Reading a nanobody interface, mutant by mutant

The target is a DUF1801 domain-containing protein from a Flavobacteriales bacterium, possibly just one domain of it. The starting binder is a 121-residue nanobody that the prediction cannot place on the target with confidence. All structures and outcomes here are computed, so rankings reflect predicted interface scores and not measured affinities.

Target: MLRTMPGTKPEGRPAVEAWITRVKPELQPIAYCIDALILEALPDVVCTVKWNVPFYGLRGQGWIVSVNAFNAHVKLLFFDGPKLTPTLPVGKGNNAIDYRSLEDVDEKQVKAWLKQAEKLPGWLKVEQGM

Starting nanobody: QVQLVETGGGSVQAGDSLTLSCAASERIENFDILGWYRQVPGKEREPVAALFKFGDFTNYADSVEGRFTISRDNAKNTMYLRMSSLKPEDTAVYYCAALSRDSEDLDFDYWGQGTQVTVSS

Modelled complex:
């Protein structure tokens, strides 16, 4: 009998993966890339899809980012975005960045913003879990 | 205690438009997310539209995108769902919902009692 592998997928993975498959094909590479960067930068992240939007959060803390897909871009939104450096380029209070092609994704910058946001309260509370 | 009351439901023909209203007992700008859900008997509630305070943006279920518009009027303390190009598959009970900044999780705290929308072919 094989035991469950350590490091199995973070909570909420089926819902987020299903959501990505419903994103327009031309934007799917961006959605996959952003999802992977979040998982890499926040190894204990939990995920859910609410209101047709993926949310990523940390147990005992709050929701850190959300990802949304529009007609021609993918938006990465940080709930504490106004507190991050360098200033995010779009959104109310400079809390988001829009990606129109995979080439636009600066992996180091995304991870740097995520590591800053990891230290901030986030939005609401993520259930401590089981 | 926040109360939400839906109005504007009714019976219409396919292709018609209908606007639902949701009046709140406290200021709607105090909510972080406002939303509409719908439920067909025997099925789970499904999200229809949401309005996010953070990004000042809206999101829609794939089945209604391009046809439905969520909006709010802070002065009237009311949110709306404008539904156009209605189809028989839009027949459901529609609920408005709100998530406050006092919420302890990522689920709506407050729900209306629902309003029936029936679309005949």
């Amino acid at each position: 009998m094989l035991r469950t592998m350590p490091g199995t997928k973070p909570e909420g993975r089926p819902a987020v993966e299903a959501w990505i498959t419903r994103v327009k094909p031309e934007l799917q590479p961006i959605a996959y890339c952003i999802d992977a960067l979040i998982l890499e930068a926040l190894p204990d992240v939990v995920c859910t899809v609410k209101w047709n939007v993926p949310f990523y959060g940390l147990r005992g803390q709050g929701w850190i980012v959300s990802v949304n897909a529009f007609n021609a871009h993918v938006k990465l939104l940080f709930f504490d975005g106004p507190k991050l450096t360098p200033t995010l380029p779009v959104g109310k209070g400079n809390n988001a960045i829009d990606y129109r092609s995979l080439e636009d994704v600066d992996e180091k910058q995304v991870k740097a913003w995520l590591k800053q946001a990891e230290k901030l309260p986030g939005w609401l509370k993520v259930e401590q879990g089981m | 205690q926040v109360q939400l009351v839906e109005t504007g439901g009714g019976s219409v023909q396919a292709g018609d438009s209908l606007t639902l209203s949701c009046a709140a007992s406290e200021r709607i700008e105090n909510f972080d997310i406002l939303g509409w859900y719908r439920q067909v008997p025997g099925k789970e509630r499904e999200p229809v539209a949401a309005l996010f305070k953070f990004g000042d943006f809206t999101n829609y279920a794939d089945s209604v995108e391009g046809r439905f518009t969520i909006s709010r009027d802070n002065a009237k303390n009311t949110m709306y769902l404008r539904m156009s190009s209605l189809k028989p598959e839009d027949t459901a009970v529609y609920y408005c919902a709100a998530l406050s900044r006092d919420s302890e999780d990522l689920d709506f705290d407050y729900w209306g009692q629902g309003t029936q929308v029936t679309v005949s072919s």

Numbering runs sequentially along each chain, without an antibody scheme. Mutations are always in the nanobody, and each mutant is made from, and compared with, the best design so far.

Problem. How does D105→K/F108→Y, a pair of mutations in CDR3, compare with the start?

Solution. It ranks far higher and becomes the best design so far. The nanobody now has a defined position, with Y108 lying against target W51 and hydrogen bonding to it, while K105 grazes target L124 and E127. Tyrosine adds a hydroxyl to the ring, and lysine may suit the nearby glutamate better than aspartate does, but neither mutation can be credited separately.

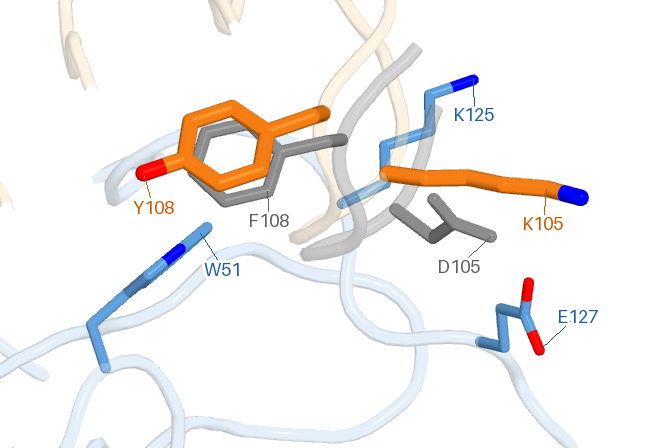
D105→K/F108→Y near target W51, K125 and E127, with old side chains gray, new ones orange and target residues blue. Throughout, dashed lines are the polar contacts of just the one model drawn; the text goes by what most predictions agree on, which may be fewer bonds.

Problem. What happens with F54→V in CDR2?

Solution. The mutant is inferior by the score and is dropped. F54 rests against target L77, F79 and W123, and its backbone hydrogen bonds to target N95. Valine keeps only the F79 and W123 contacts, suggesting that it is too small to span this hydrophobic patch.

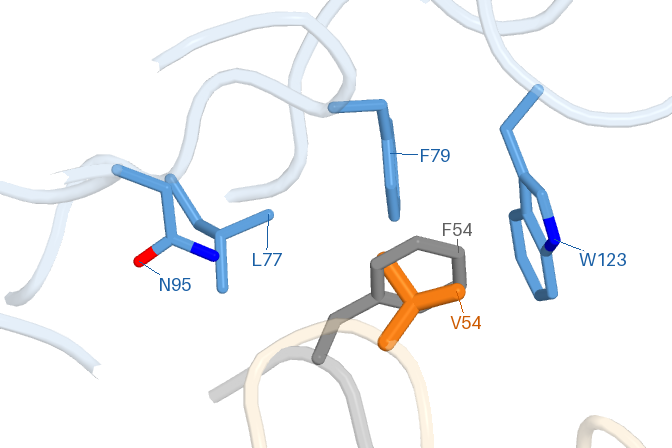
F54→V with target L77, F79, N95 and W123.

Problem. How does F54→T/L99→S, in CDR2 and CDR3, fare?

Solution. It ranks far lower and is discarded. F54 covers the patch just described and L99 touches target W123, but the mutant cannot be placed reliably. Both replacements are small and polar, so lost hydrophobic contact is a likely cause, though the blame cannot be divided.

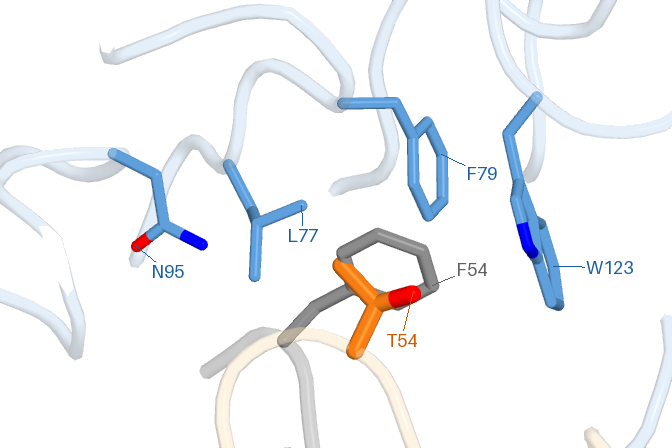
F54→T with target L77, F79, N95 and W123.

Problem. What does L106→M do in CDR3?

Solution. This mutant is superior by the score, and M106 is carried forward. Like leucine, methionine nestles among target K50, W51, F55, W63 and W123 and makes a backbone hydrogen bond to K50, although the contact with target L124 goes. The contacts alone do not explain the gain; a flexible, unbranched chain may fit the aromatic pocket more comfortably.

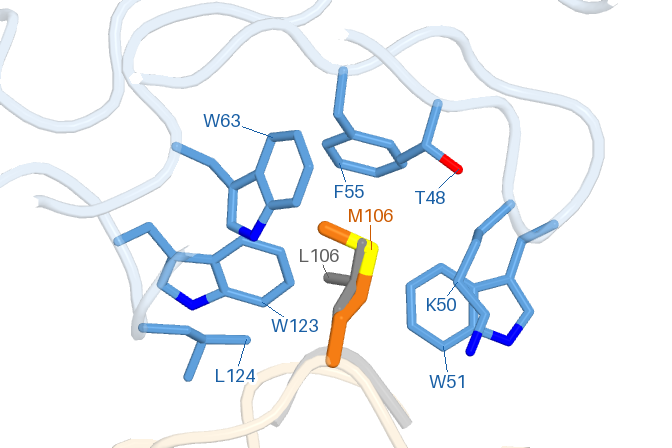
L106→M with target K50, W51, F55, W63, W123 and L124.

Problem. Where does F57→M/L99→Y, in CDR2 and CDR3, rank?

Solution. It ranks far lower, so neither mutation stays. F57 lies against target V53 and F70, and L99 against target W123, whereas the mutant's placement is uncertain. Losing the ring at 57 or crowding the tryptophan with tyrosine could each be responsible.

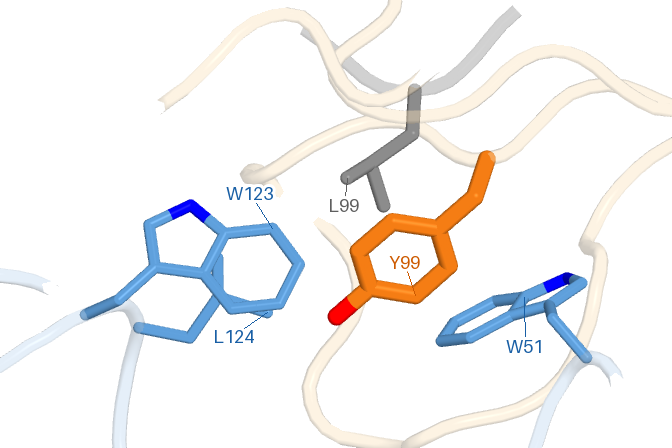
L99→Y with target W51, W123 and L124.

Problem. What follows from S103→L in CDR3?

Solution. The mutant is far inferior by the score and is set aside. S103 only brushes target L124, yet with leucine there is no dependable model of the complex. So light a contact does not explain the drop; perhaps the loop needs a small or polar residue to hold its shape.

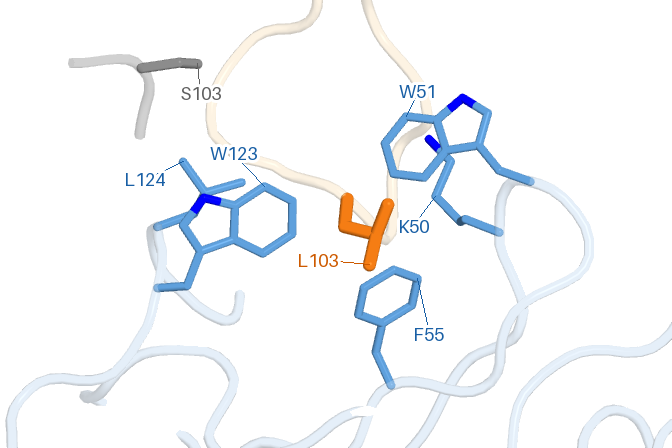
S103→L laid onto the earlier design's pose, with target K50, W51, F55, W123 and L124.

Problem. How does K53→L/D109→N compare, removing a charge from each of CDR2 and CDR3?

Solution. It ranks higher and becomes the best design so far. Neither original residue has a steady target contact; afterward L53 just reaches target K92, and N109 still has none. The differences lie mostly elsewhere. Nanobody F52 takes over from F57 against target V53, nanobody N59 hydrogen bonds to target N68, and nanobody L99 gains target L124. The pair may help the loops settle, but their separate contributions are unknown.

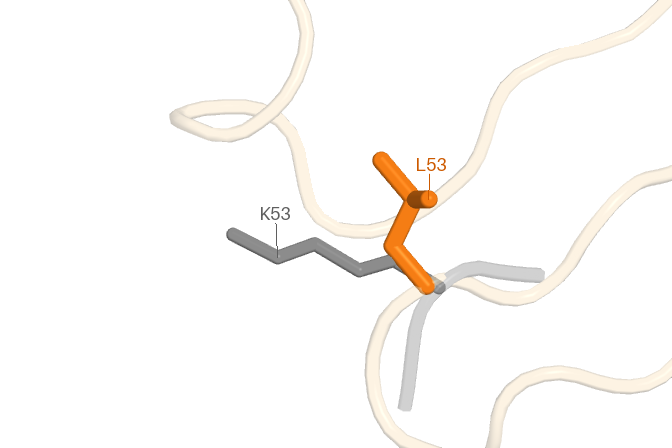
K53→L, with no target residue close enough to be drawn.

Problem. What is the result of L53→N/F57→L in CDR2?

Solution. The score marks it as inferior, and it is not kept. N53 turns a faint contact with target K92 into hydrogen bonds, one involving backbone. L57 retains the contact with target F70 and adds target K75, but nanobody N59 loses its bond to target N68. New hydrogen bonds do not guarantee a higher rank.

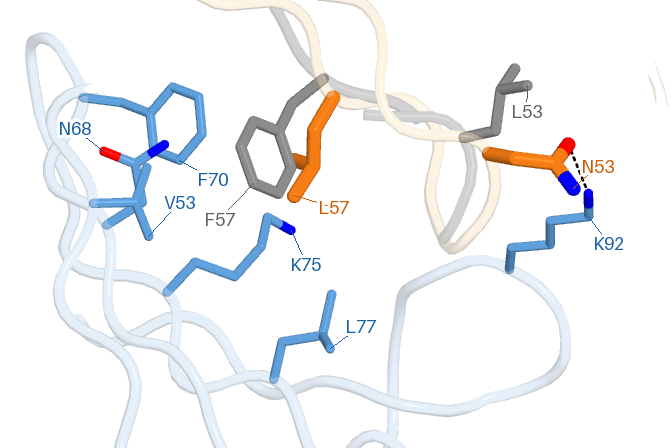
L53→N/F57→L with target V53, N68, F70, K75 and K92.

Problem. What about F57→L alone?

Solution. It also ranks lower, and F57 stays. Leucine still meets target F70, but the bond from nanobody N59 to target N68 again disappears, as does a contact between nanobody F54 and target F55. The ring at 57 probably helps position its CDR2 neighbours. This mutation could account for the previous drop, leaving the effect of N53 unresolved.

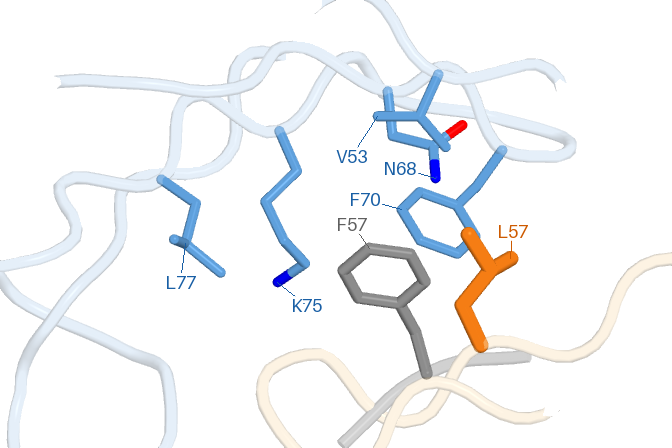
F57→L with target V53, N68, F70, K75 and L77.

Problem. How does D32→R/D107→Y, in CDR1 and CDR3, perform?

Solution. It is far inferior by the score and is abandoned. D32 touches and hydrogen bonds to target W123, while D107 forms a salt bridge with target K50. The mutant has no trustworthy placement. Arginine reverses one charge and tyrosine removes the other, both adding bulk, so either could be at fault.

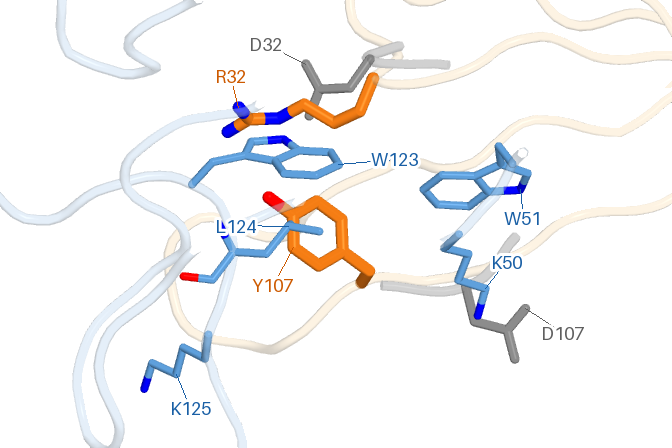
D32→R/D107→Y laid onto the earlier design's pose, with target K50, W51, W123, L124 and K125.

Problem. What comes of I33→K/F54→L, in CDR1 and CDR2?

Solution. The pair ranks far lower and is dropped. I33 sits against target W51 and W123, and F54 against target F55, L77, F79 and W123; with both replaced, the docking becomes uncertain. Lysine would bring a charge into a nonpolar spot and leucine lacks the broad ring, so both may contribute.

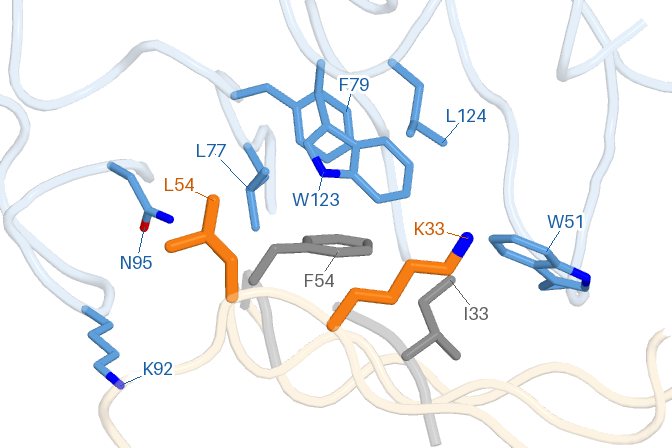
I33→K/F54→L with target W51, L77, F79, N95 and W123.

Problem. Where does G55→L/Y108→I, in CDR2 and CDR3, stand?

Solution. By the score it is far inferior, and neither mutation is retained. Glycine only skims target L77, whereas L55 presses against target L77 and F79. Nanobody F52 trades target V53 for target F55, and M106 gains target L124. However, nanobody F54 loses target F55 and L77, and I108 scarcely reaches target W51, where tyrosine sits snugly. Leucine may displace its neighbour while isoleucine leaves W51 less covered, but the effects are not separated.

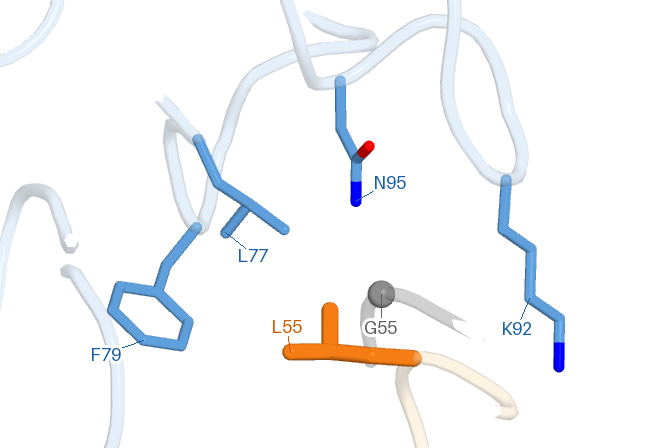
G55→L with target L77, F79, K92 and N95.

Problem. What happens with G55→K/D107→S, in CDR2 and CDR3?

Solution. This mutant ranks far lower and is discarded. Its position on the target is unresolved. Serine cannot reproduce the salt bridge from D107 to target K50, and lysine adds bulk and charge where glycine lightly touches target L77. Either could explain the result.

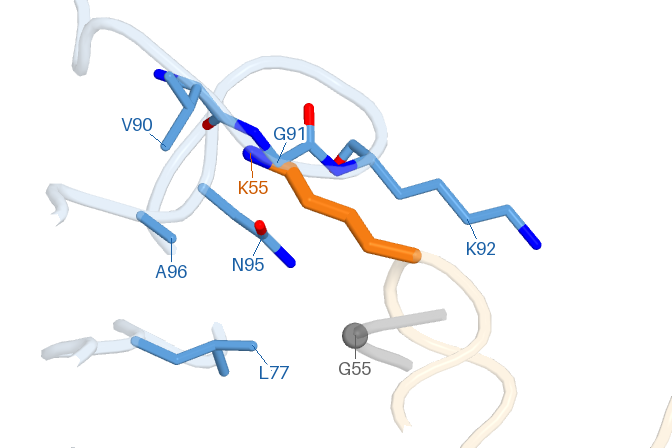
G55→K laid onto the earlier design's pose, with target L77, V90, K92 and N95.

Problem. What does D107→P do by itself in CDR3?

Solution. It is far inferior by the score, so D107 remains. The nanobody shifts, and proline has no steady contact in place of the salt bridge to target K50. Nanobody Y37 gains target W51, but F54 loses target F55, and the backbone hydrogen bonds from E104 to target K125 and from M106 to target K50 vanish. All three replacements of D107 remove its charge and accompany large drops, suggesting that the salt bridge matters, although proline may also distort the loop.

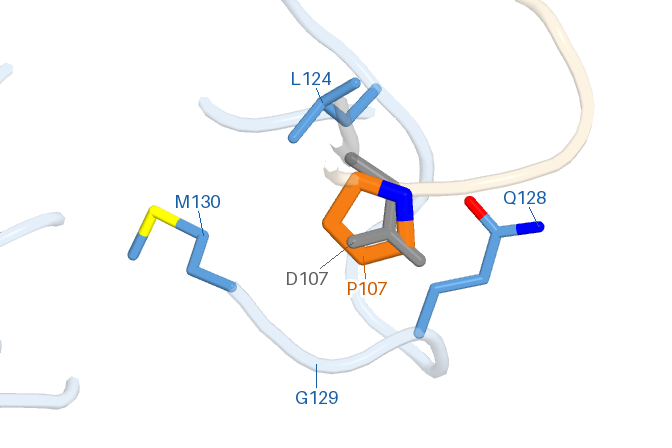
D107→P with the old binder laid onto the new pose, showing target L124, Q128, G129 and M130.

Problem. How does I33→T in CDR1 compare?

Solution. It ranks far lower and is not kept. Isoleucine contacts target W51 and W123, while the threonine mutant cannot be confidently positioned. Threonine is similarly branched but smaller and polar. Together with the lysine mutant, this suggests that the two tryptophans need a nonpolar partner here.

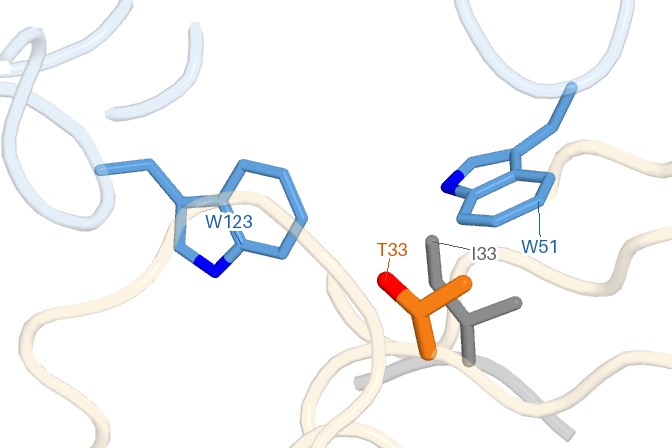
I33→T with target W51 and W123.

The best design overall carries K53→L/D105→K/L106→M/F108→Y/D109→N. It ranks far higher than the start, and its predicted interface is confident.

Final nanobody: QVQLVETGGGSVQAGDSLTLSCAASERIENFDILGWYRQVPGKEREPVAALFLFGDFTNYADSVEGRFTISRDNAKNTMYLRMSSLKPEDTAVYYCAALSRDSEKMDYNYWGQGTQVTVSS

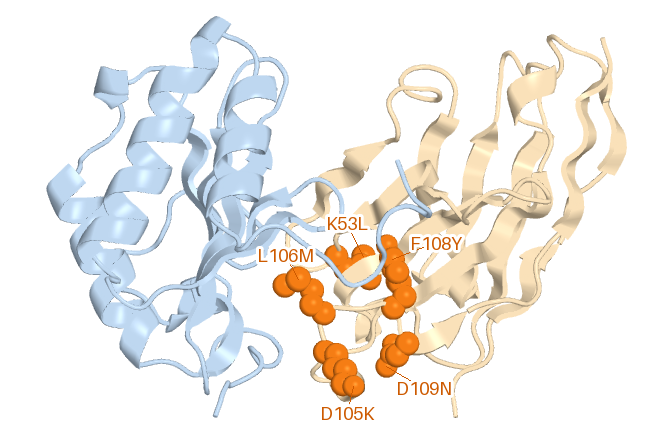
The final complex, with the target pale blue, the binder pale orange and side chains that differ from the start as orange spheres.

The predictions favor hydrophobic cover for target W51 and W123, supplied between them by nanobody I33, F52, F54, L99, M106 and Y108. Within that core they prefer isoleucine to threonine at 33, methionine to leucine at 106, and phenylalanine at 54, whose ring also spans target F55, L77 and F79. A second ring at nanobody 57 suits target F70.

Around the core, the favored design pairs nanobody D107 with target K50 and nanobody E104 with target K125, while nanobody D32 hydrogen bonds to target W123 and nanobody N59 to target N68 and the backbone of W51. The predictions argue against shrinking the core side chains or making them polar, removing the acid at 107, and putting leucine at 103. Keeping glycine at 55 and leucine at 99 also looks prudent, though those positions are tested only in pairs.